Scientist: The target is a CYTH domain-containing protein from the Terrabacteria group: MSNAIEIEAKALVRKEDYEKLAALFPKGKKISQTNYYIDSESRDLAQEGIALRVREKEGAYEMTLKTPLSEGLLEKNCPIDPEDFQSLLKKGLFPKNDIARFLTMLDFDVDTLRILTSLSTDRIDVPYEGGLLSLDKNEYSSQTDYEIEFEYNNLEGAQKLLRGLLQKEGIPCELSTSTKGGRAMKAIGK

The starting nanobody, numbered sequentially along its chain, is: QLQLVESGGGLVQAGGSMRLSCAASGTISGNFLGWHRQAPGKQRELVARITGSSTHYDDSVKGRFTISRDNTKNTVYLQMNSLKVEDTAVYYCAAVEIFLVGGEIEPKKYWGQGTQVTVSS

A model of the two together, with the target as the first chain:
Amino acid sequence: MSNAIEIEAKALVRKEDYEKLAALFPKGKKISQTNYYIDSESRDLAQEGIALRVREKEGAYEMTLKTPLSEGLLEKNCPIDPEDFQSLLKKGLFPKNDIARFLTMLDFDVDTLRILTSLSTDRIDVPYEGGLLSLDKNEYSSQTDYEIEFEYNNLEGAQKLLRGLLQKEGIPCELSTSTKGGRAMKAIGK
Amino acid sequence: QLQLVESGGGLVQAGGSMRLSCAASGTISGNFLGWHRQAPGKQRELVARITGSSTHYDDSVKGRFTISRDNTKNTVYLQMNSLKVEDTAVYYCAAVEIFLVGGEIEPKKYWGQGTQVTVSS
Repeated sequence: MSNAIEIEAKALVRKEDYEKLAALFPKGKKISQTNYYIDSESRDLAQEGIALRVREKEGAYEMTLKTPLSEGLLEKNCPIDPEDFQSLLKKGLFPKNDIARFLTMLDFDVDTLRILTSLSTDRIDVPYEGGLLSLDKNEYSSQTDYEIEFEYNNLEGAQKLLRGLLQKEGIPCELSTSTKGGRAMKAIGK
Repeated sequence: QLQLVESGGGLVQAGGSMRLSCAASGTISGNFLGWHRQAPGKQRELVARITGSSTHYDDSVKGRFTISRDNTKNTVYLQMNSLKVEDTAVYYCAAVEIFLVGGEIEPKKYWGQGTQVTVSS
């Protein structure tokens, strides 16, 4: 298990602008991934600001819990095997891992947690200006959006370089604070 | 080590009200706090939880019970209205602290010794 901090800037873009950016980087590394978002039907985790997902990427599954504590953000990551993922998906059987123990200690009933929706991403990763540019095509709930993420070593630089790229290409730039999980969960209704 | 002491229990007639208090030996801000109860012959069950400003209640008490806290007094409260005989139980206060041990997150849960609530018809 590990804790991680990512520093990035993000922007939602139009399909045409995504296609323009993708054409600039024909040798970018292509990755497919799917996020499965988990909560109770009454959104017990979301009400406490807790986010829970399983990410499937290249046949591997990783469960991630994010919780804002009074003095910071906590992130717990646990690998789960495919059999446990299928049990959660099809039968609602939550894996017996450190995330389950953490949630139980907080008096959440893990037996009420289900995969509620998913978001699939076709990603193109590009080394760019000393950081990592990700061009995402996201599909969820019969919707498609396009997202540009730029991971960098500091936030001001991430924002400046992303804005600069979009401005150079004539793409309207409005940096985003929305998350993939937030959009996916909103699309199915609270 | 955090210590929790419940008070305010006793005998009350059905339809009545009662307020339980849970005094903590240290700071409770940033902790996950809750009230549980255990009726005779039954397992302990969550009654109410408070985290930050958000609250959760078991369906059997929703609309009748209110959990609250006063961080300056290190105290958690359970206001119980419209009491029913089925609410008869020992009520326990619980708190969860989160520690970092060797870079790993370790939660620890603390329990009070309980206070008896008896609701007579």

Colleague: All structures and binding effects here are computed by a model rather than measured.

Scientist: The first step is G103S, in the binder's CDR3. What happens?

Colleague: Predicted affinity is essentially unchanged, so the starting design remains the baseline. Gly103 only grazes target Asn3, and serine brushes Met1, Ser2 and Asn3 just as lightly. Elsewhere, binder Ser54 gains a hydrogen bond to the backbone of target Gln47, with no evident benefit.

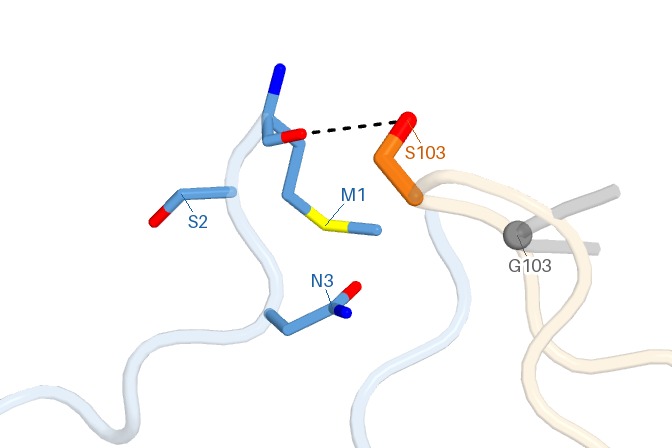
G103S, with the old residue in gray, the new side chain in orange, and target Met1, Ser2 and Asn3 in blue. Dashes in these pictures mark polar contacts in a single prediction; some don't hold up in repeat predictions, and the text doesn't count them.

Scientist: What about P107A, further along CDR3?

Colleague: It is predicted to improve binding and becomes the baseline. Alanine rests against target Phe102 and Met105, as proline did, while binder Ile98 gains packing on target Leu106. Removing the proline ring may let the loop settle more comfortably onto this hydrophobic patch.

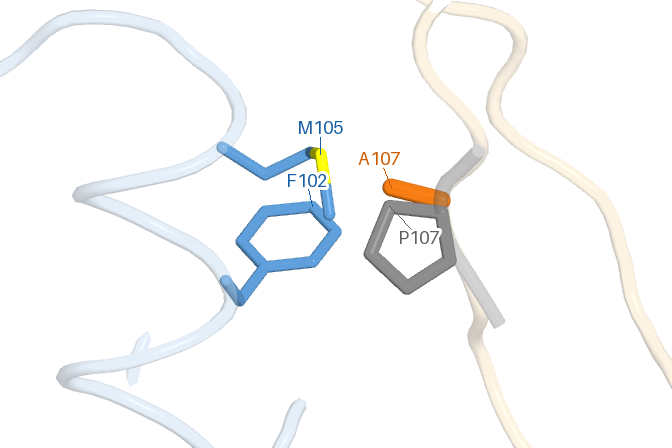
P107A beside target Phe102 and Met105.

Scientist: And R49Y, in CDR2?

Colleague: It is strongly disfavored by the calculation, so Arg49 stays. The arginine forms a salt bridge with target Glu48, hydrogen-bonds to the backbone of Asp107 and lies against Phe108. With tyrosine, the model cannot place the binder reliably. A rigid, neutral ring probably cannot replace a long, positive side chain between these acidic residues.

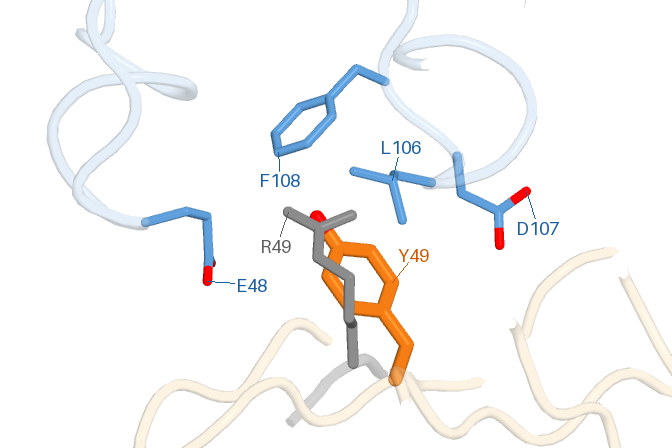
R49Y with target Glu48, Leu106, Asp107 and Phe108.

Scientist: How does F32R in CDR1 fare together with L100E and E104S in CDR3?

Colleague: Predicted affinity increases, and all three substitutions enter the baseline. Phe32 simply packed against target Leu106. Arginine keeps that contact, hydrogen-bonds to the same residue's backbone and forms a salt bridge with target Glu48. Glu100 hydrogen-bonds to target Asn3, where leucine had no stable partner, and Ser104 gives up glutamate's faint contact with target Met1 and Asn3.

Hydrogen bonds from binder His36 to target Asp107 and from binder Ser54 to target Glu48 disappear. The new charge pairing plausibly helps, but this step cannot assign the gain to any one substitution.

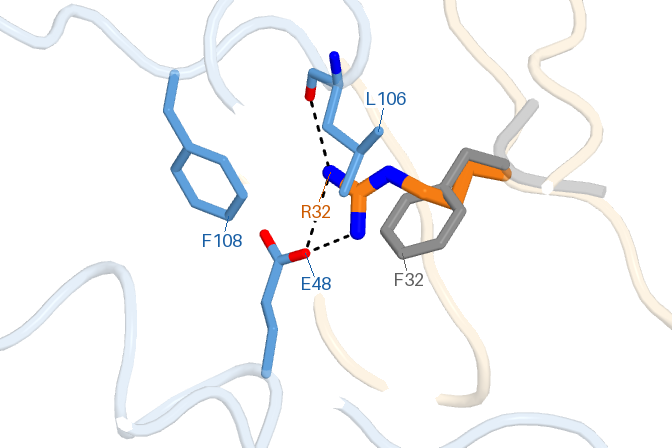
F32R with target Glu48, Leu106 and Phe108.

Scientist: Suppose R49S in CDR2 is combined with E100V and I105L in CDR3.

Colleague: That variant underperforms in silico and is set aside. Ser49 only skims target Glu48, without arginine's interactions, and binder Thr51 loses its hydrogen bond to that glutamate. Val100 loses the bond to target Asn3. Leu105 retains isoleucine's backbone hydrogen bond to target Lys76 and its packing on Lys76 and Phe102, but no longer rests on Leu74 or Glu75. Binder His36 regains its bond to target Asp107, apparently too little to compensate.

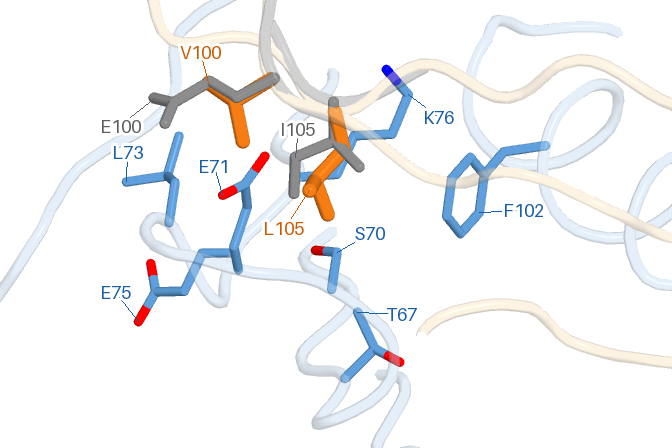
I105L and E100V, with target residues including Glu75, Lys76 and Phe102.

Scientist: What do V96F, E106Q and A107V, all in CDR3, do?

Colleague: They are expected to reduce affinity sharply, and the baseline stands. There, binder Val96 lightly touches target Met105 and Leu106, binder Glu106 grazes target Lys76 and Phe102, and binder Ala107 sits against target Phe102 and Met105. The variant has no dependable bound arrangement. Larger side chains at 96 and 107 may crowd the target helix, though the lost charge could also matter.

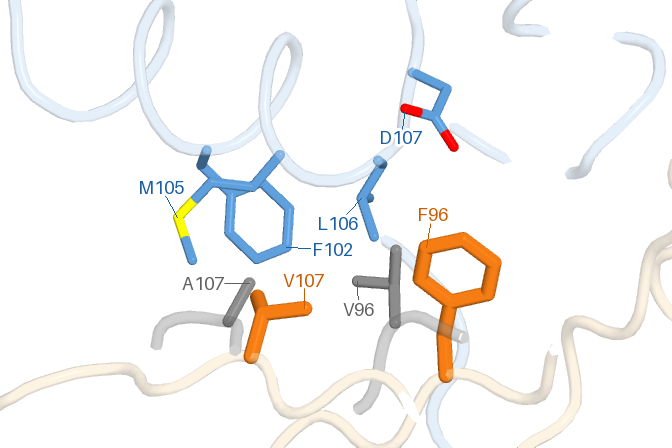
A107V and V96F near target Phe102, Met105, Leu106 and Asp107.

Scientist: What about G103R in CDR3?

Colleague: The calculation is indifferent to it, so glycine stays. In place of glycine's glancing contact with the target's N-terminus, Arg103 makes a backbone-to-backbone hydrogen bond with Asn3, which does not use its charge. Binder Ile105 meanwhile loses packing on target Glu75. As with serine, a side chain here seems to offer little.

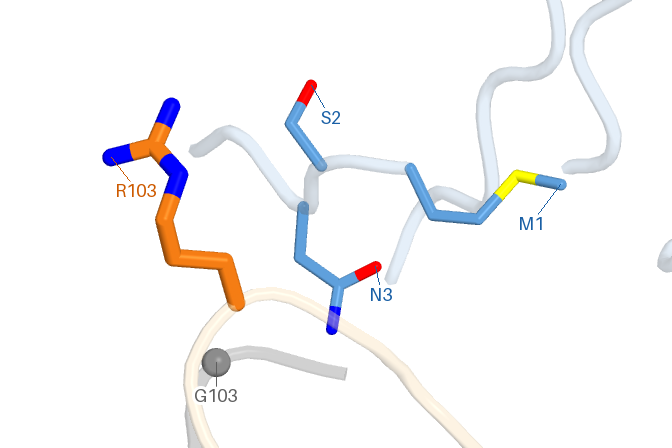
G103R beside target Met1, Ser2 and Asn3.

Scientist: And R32I, in CDR1?

Colleague: Predicted affinity holds about level, and Arg32 is retained. Isoleucine gives up the salt bridge to target Glu48 and the bond to the Leu106 backbone, but packs against target Leu69 as well as Leu106.

The binder also shifts. Its Ser29 now meets target Ser70 and Glu71, and its His36 bonds to target Asp107. Its Arg49 loses the bond to the Asp107 backbone, and its Ile105 leaves target Glu75 and Phe102. The new contacts seem to balance the lost ones, suggesting that position 32 can manage without a charge.

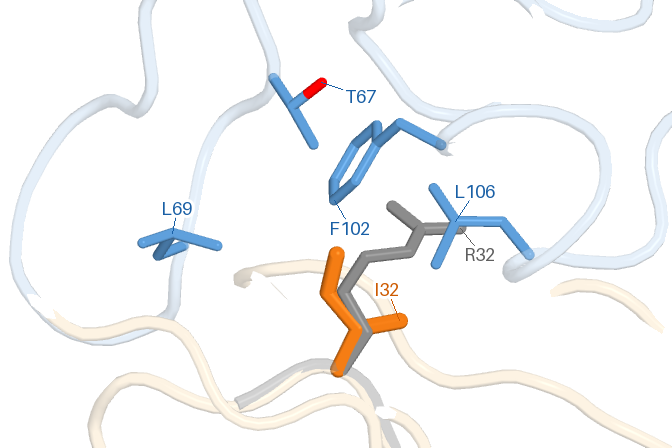
R32I, with the old binder laid onto the new pose, near target Thr67, Leu69, Phe102 and Leu106.

Scientist: Take R32G, R49P and I98T, one in each CDR.

Colleague: Together they are predicted to impair binding severely, and none is kept. They remove the arginines that pair with target Glu48 and put a smaller, polar residue where Ile98 packed against target Leu69, Phe102 and Leu106. No trustworthy pose emerges. Lost charge, lost packing and altered backbone flexibility could all contribute.

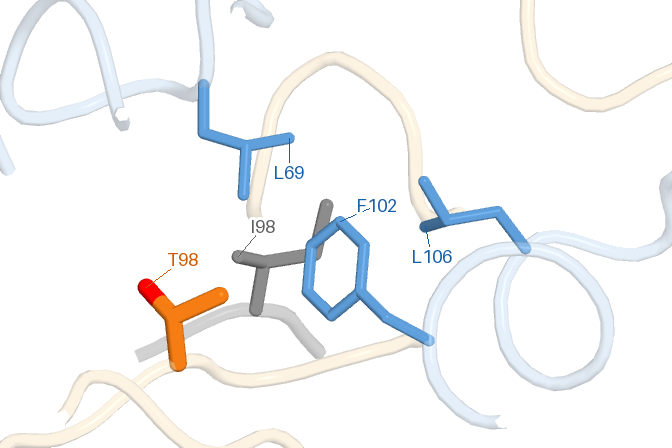
I98T with target Leu69, Phe102 and Leu106.

Scientist: How does H56F, in CDR2, compare?

Colleague: It performs much like the baseline in silico and is not adopted. Neither histidine nor phenylalanine makes lasting contact with the target, which probably explains the tolerance. Binder Thr51 loses its hydrogen bond to target Glu48 at no clear cost.

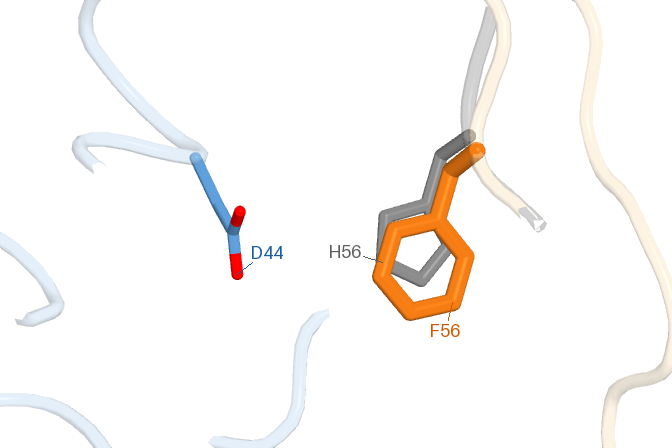
H56F with target Asp44.

Scientist: What happens with R32K in CDR1, plus S104G and I105T in CDR3?

Colleague: Predicted affinity decreases steeply, so the baseline is unchanged. The model finds no convincing placement, leaving only the old contacts to reason from. Lysine keeps the charge but may not reproduce how Arg32 spans target Glu48 and Leu106. Threonine brings a hydroxyl to where Ile105 lay against target Leu74, Glu75, Lys76 and Phe102. Ser104 had no stable contact, but glycine could loosen the loop. These effects cannot be separated here.

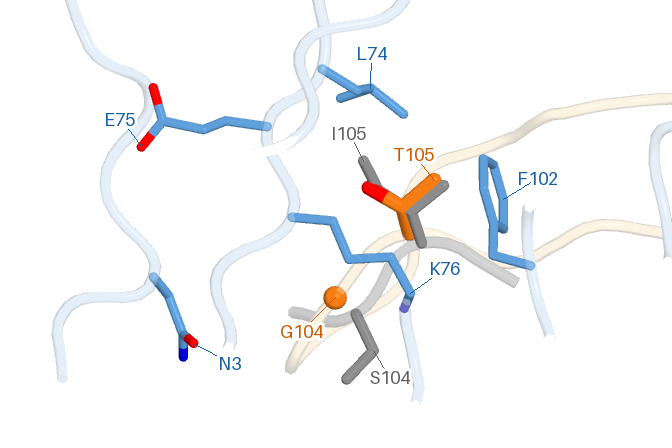
I105T and S104G near target Asn3, Leu74, Glu75, Lys76 and Phe102.

Scientist: And R32N alone, in CDR1?

Colleague: It underperforms by a wide margin in silico, and arginine stays. Asparagine just brushes target Leu106, with neither the bond to its backbone nor the salt bridge to Glu48. Binder Arg49 also comes off target Phe108, although His36 regains its bond to target Asp107. Since isoleucine is tolerated, charge loss alone is an unlikely explanation. Short, polar asparagine seems to supply neither arginine's reach nor isoleucine's packing.

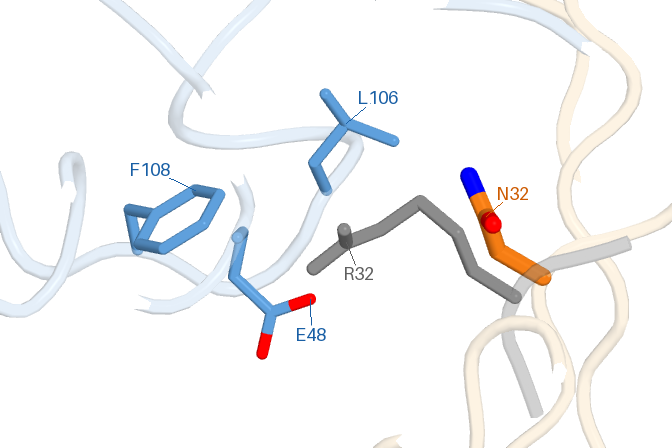
R32N with target Glu48, Leu106 and Phe108.

Scientist: What does the CDR2 substitution R49S do by itself?

Colleague: It is expected to reduce affinity and is dropped. Serine hardly reaches target Glu48, and arginine's salt bridge, bond to the Asp107 backbone and packing on Phe108 all vanish. Binder Thr51 trades its bond to Glu48 for packing on target Leu69, Ile105 leaves target Glu75, and His36 bonds to target Asp107. R49S could therefore account for the earlier decline with E100V and I105L, though that does not show those two are harmless.

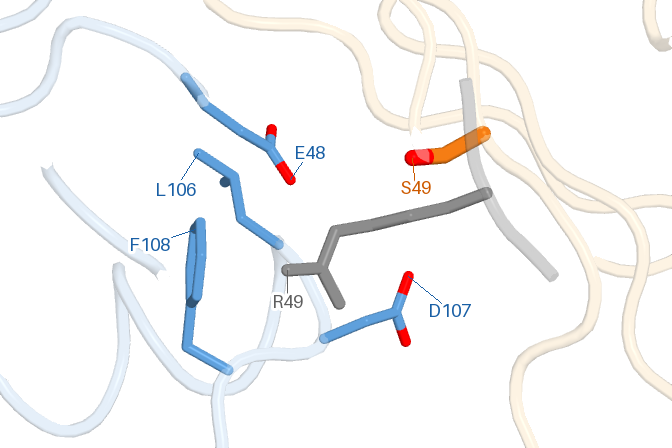
R49S with target Glu48, Leu106, Asp107 and Phe108.

Scientist: How about I98F, in CDR3?

Colleague: Predicted binding is about the same, so Ile98 remains. Phenylalanine covers the same target residues, Leu69, Phe102 and Leu106, suggesting that this patch accepts either an aliphatic or an aromatic group. Binder His36 gains its bond to target Asp107, while Thr51 loses its bond to target Glu48 and Ile105 its packing on target Glu75.

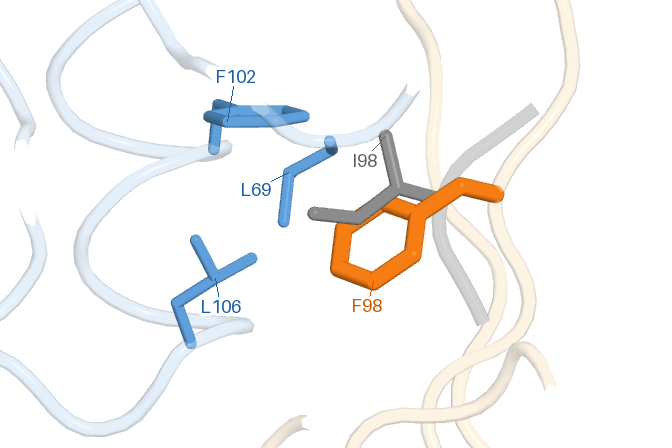
I98F beside target Leu69, Phe102 and Leu106.

Scientist: And R32P, R49Q and G103P, across the three CDRs?

Colleague: The calculation heavily disfavors the set, and it is discarded. No reliable complex is predicted. Both arginines facing target Glu48 are gone, a likely cause given the single substitutions at those positions. Gly103 had only slight contact with the target's N-terminus, but proline there or at 32 might distort a loop.

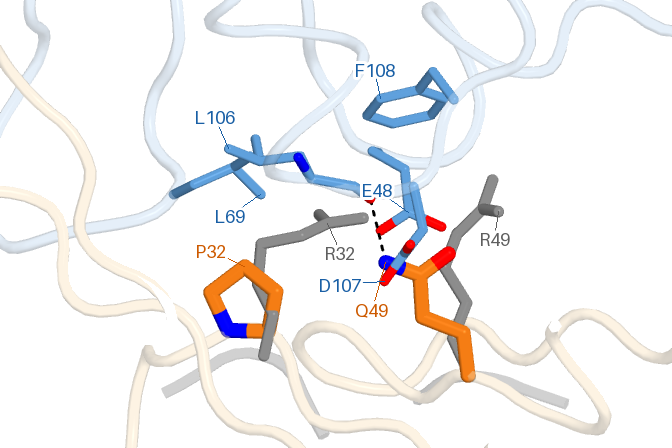
R49Q and R32P with target Glu48, Leu69, Leu106, Asp107 and Phe108.

Scientist: What does I105A do in CDR3?

Colleague: It is expected to enhance affinity and becomes the baseline. Alanine lacks isoleucine's packing on target Glu75 and Lys76, but still rests on Leu74 and Phe102 and keeps its backbone hydrogen bond to Lys76. It also adds a backbone-to-backbone bond with Glu75. Binder Glu100 gains packing on target Leu74, while Ile98 loses target Leu69. The smaller side chain may let the loop's backbone lie closer to the target strand.

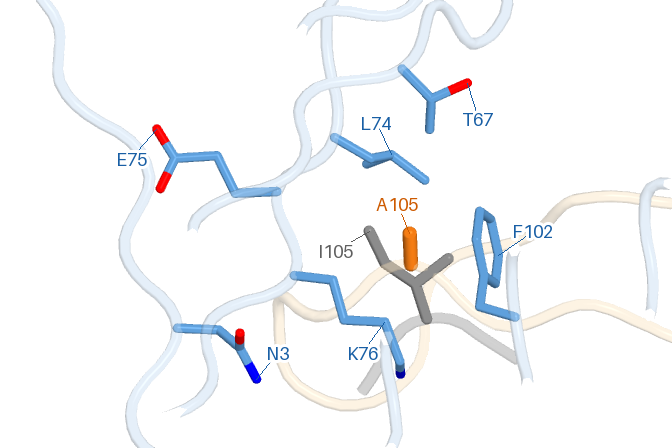
I105A with target residues including Leu74, Glu75, Lys76 and Phe102.

Scientist: And H56Y, in CDR2?

Colleague: Predicted affinity barely moves, so histidine stays. Like histidine and phenylalanine, tyrosine finds no steady partner on the target. Elsewhere, binder Arg32 gains a hydrogen bond to the backbone of target Leu106, and Arg49 loses packing on target Phe108.

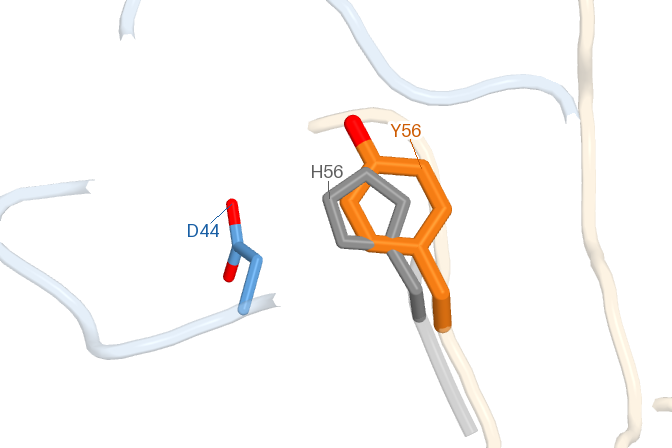
H56Y with target Asp44.

Scientist: Which design ranks highest overall?

Colleague: The one carrying F32R, L100E, E104S, I105A and P107A, which far outperforms the start in silico and has a confidently predicted interface: QLQLVESGGGLVQAGGSMRLSCAASGTISGNRLGWHRQAPGKQRELVARITGSSTHYDDSVKGRFTISRDNTKNTVYLQMNSLKVEDTAVYYCAAVEIFEVGGSAEAKKYWGQGTQVTVSS

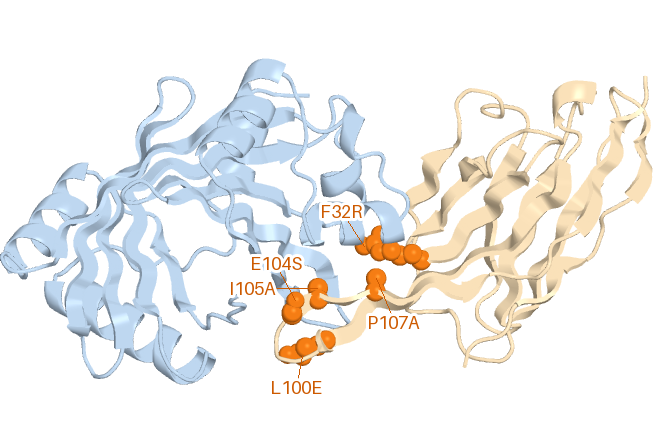
The whole final complex, with the target in pale blue, the binder in pale orange and side chains that differ from the start as orange spheres.

Scientist: So what does this target want from a binder?

Colleague: The predictions favor positive charges around a hydrophobic center. Binder Arg32 and Arg49 pair with target Glu48, supported by binder Thr51, while binder Lys109 and His36 engage target Asp107. Position 49 does best with arginine among the residues tried. Position 32 appears to need solid contact with target Leu106, which either arginine or isoleucine provides.

At the center, the target helix bearing Phe102, Met105 and Leu106 is met by nonpolar binder residues: valine at 96, isoleucine or phenylalanine at 98, and alanine at 107. Alanine is also preferred at binder position 105, where the backbone bonds to the target strand at Glu75 and Lys76. On either side, binder Ser104 and Glu106 make polar contacts with that lysine.

The calculations argue against replacing Arg49 or putting a short polar residue at 32. Extra bulk at 96 and 107, threonine at 105, and new prolines or glycines in the loops also warrant caution, though that evidence comes only from combined substitutions. Single changes at 56 and 103 make little difference to predicted binding.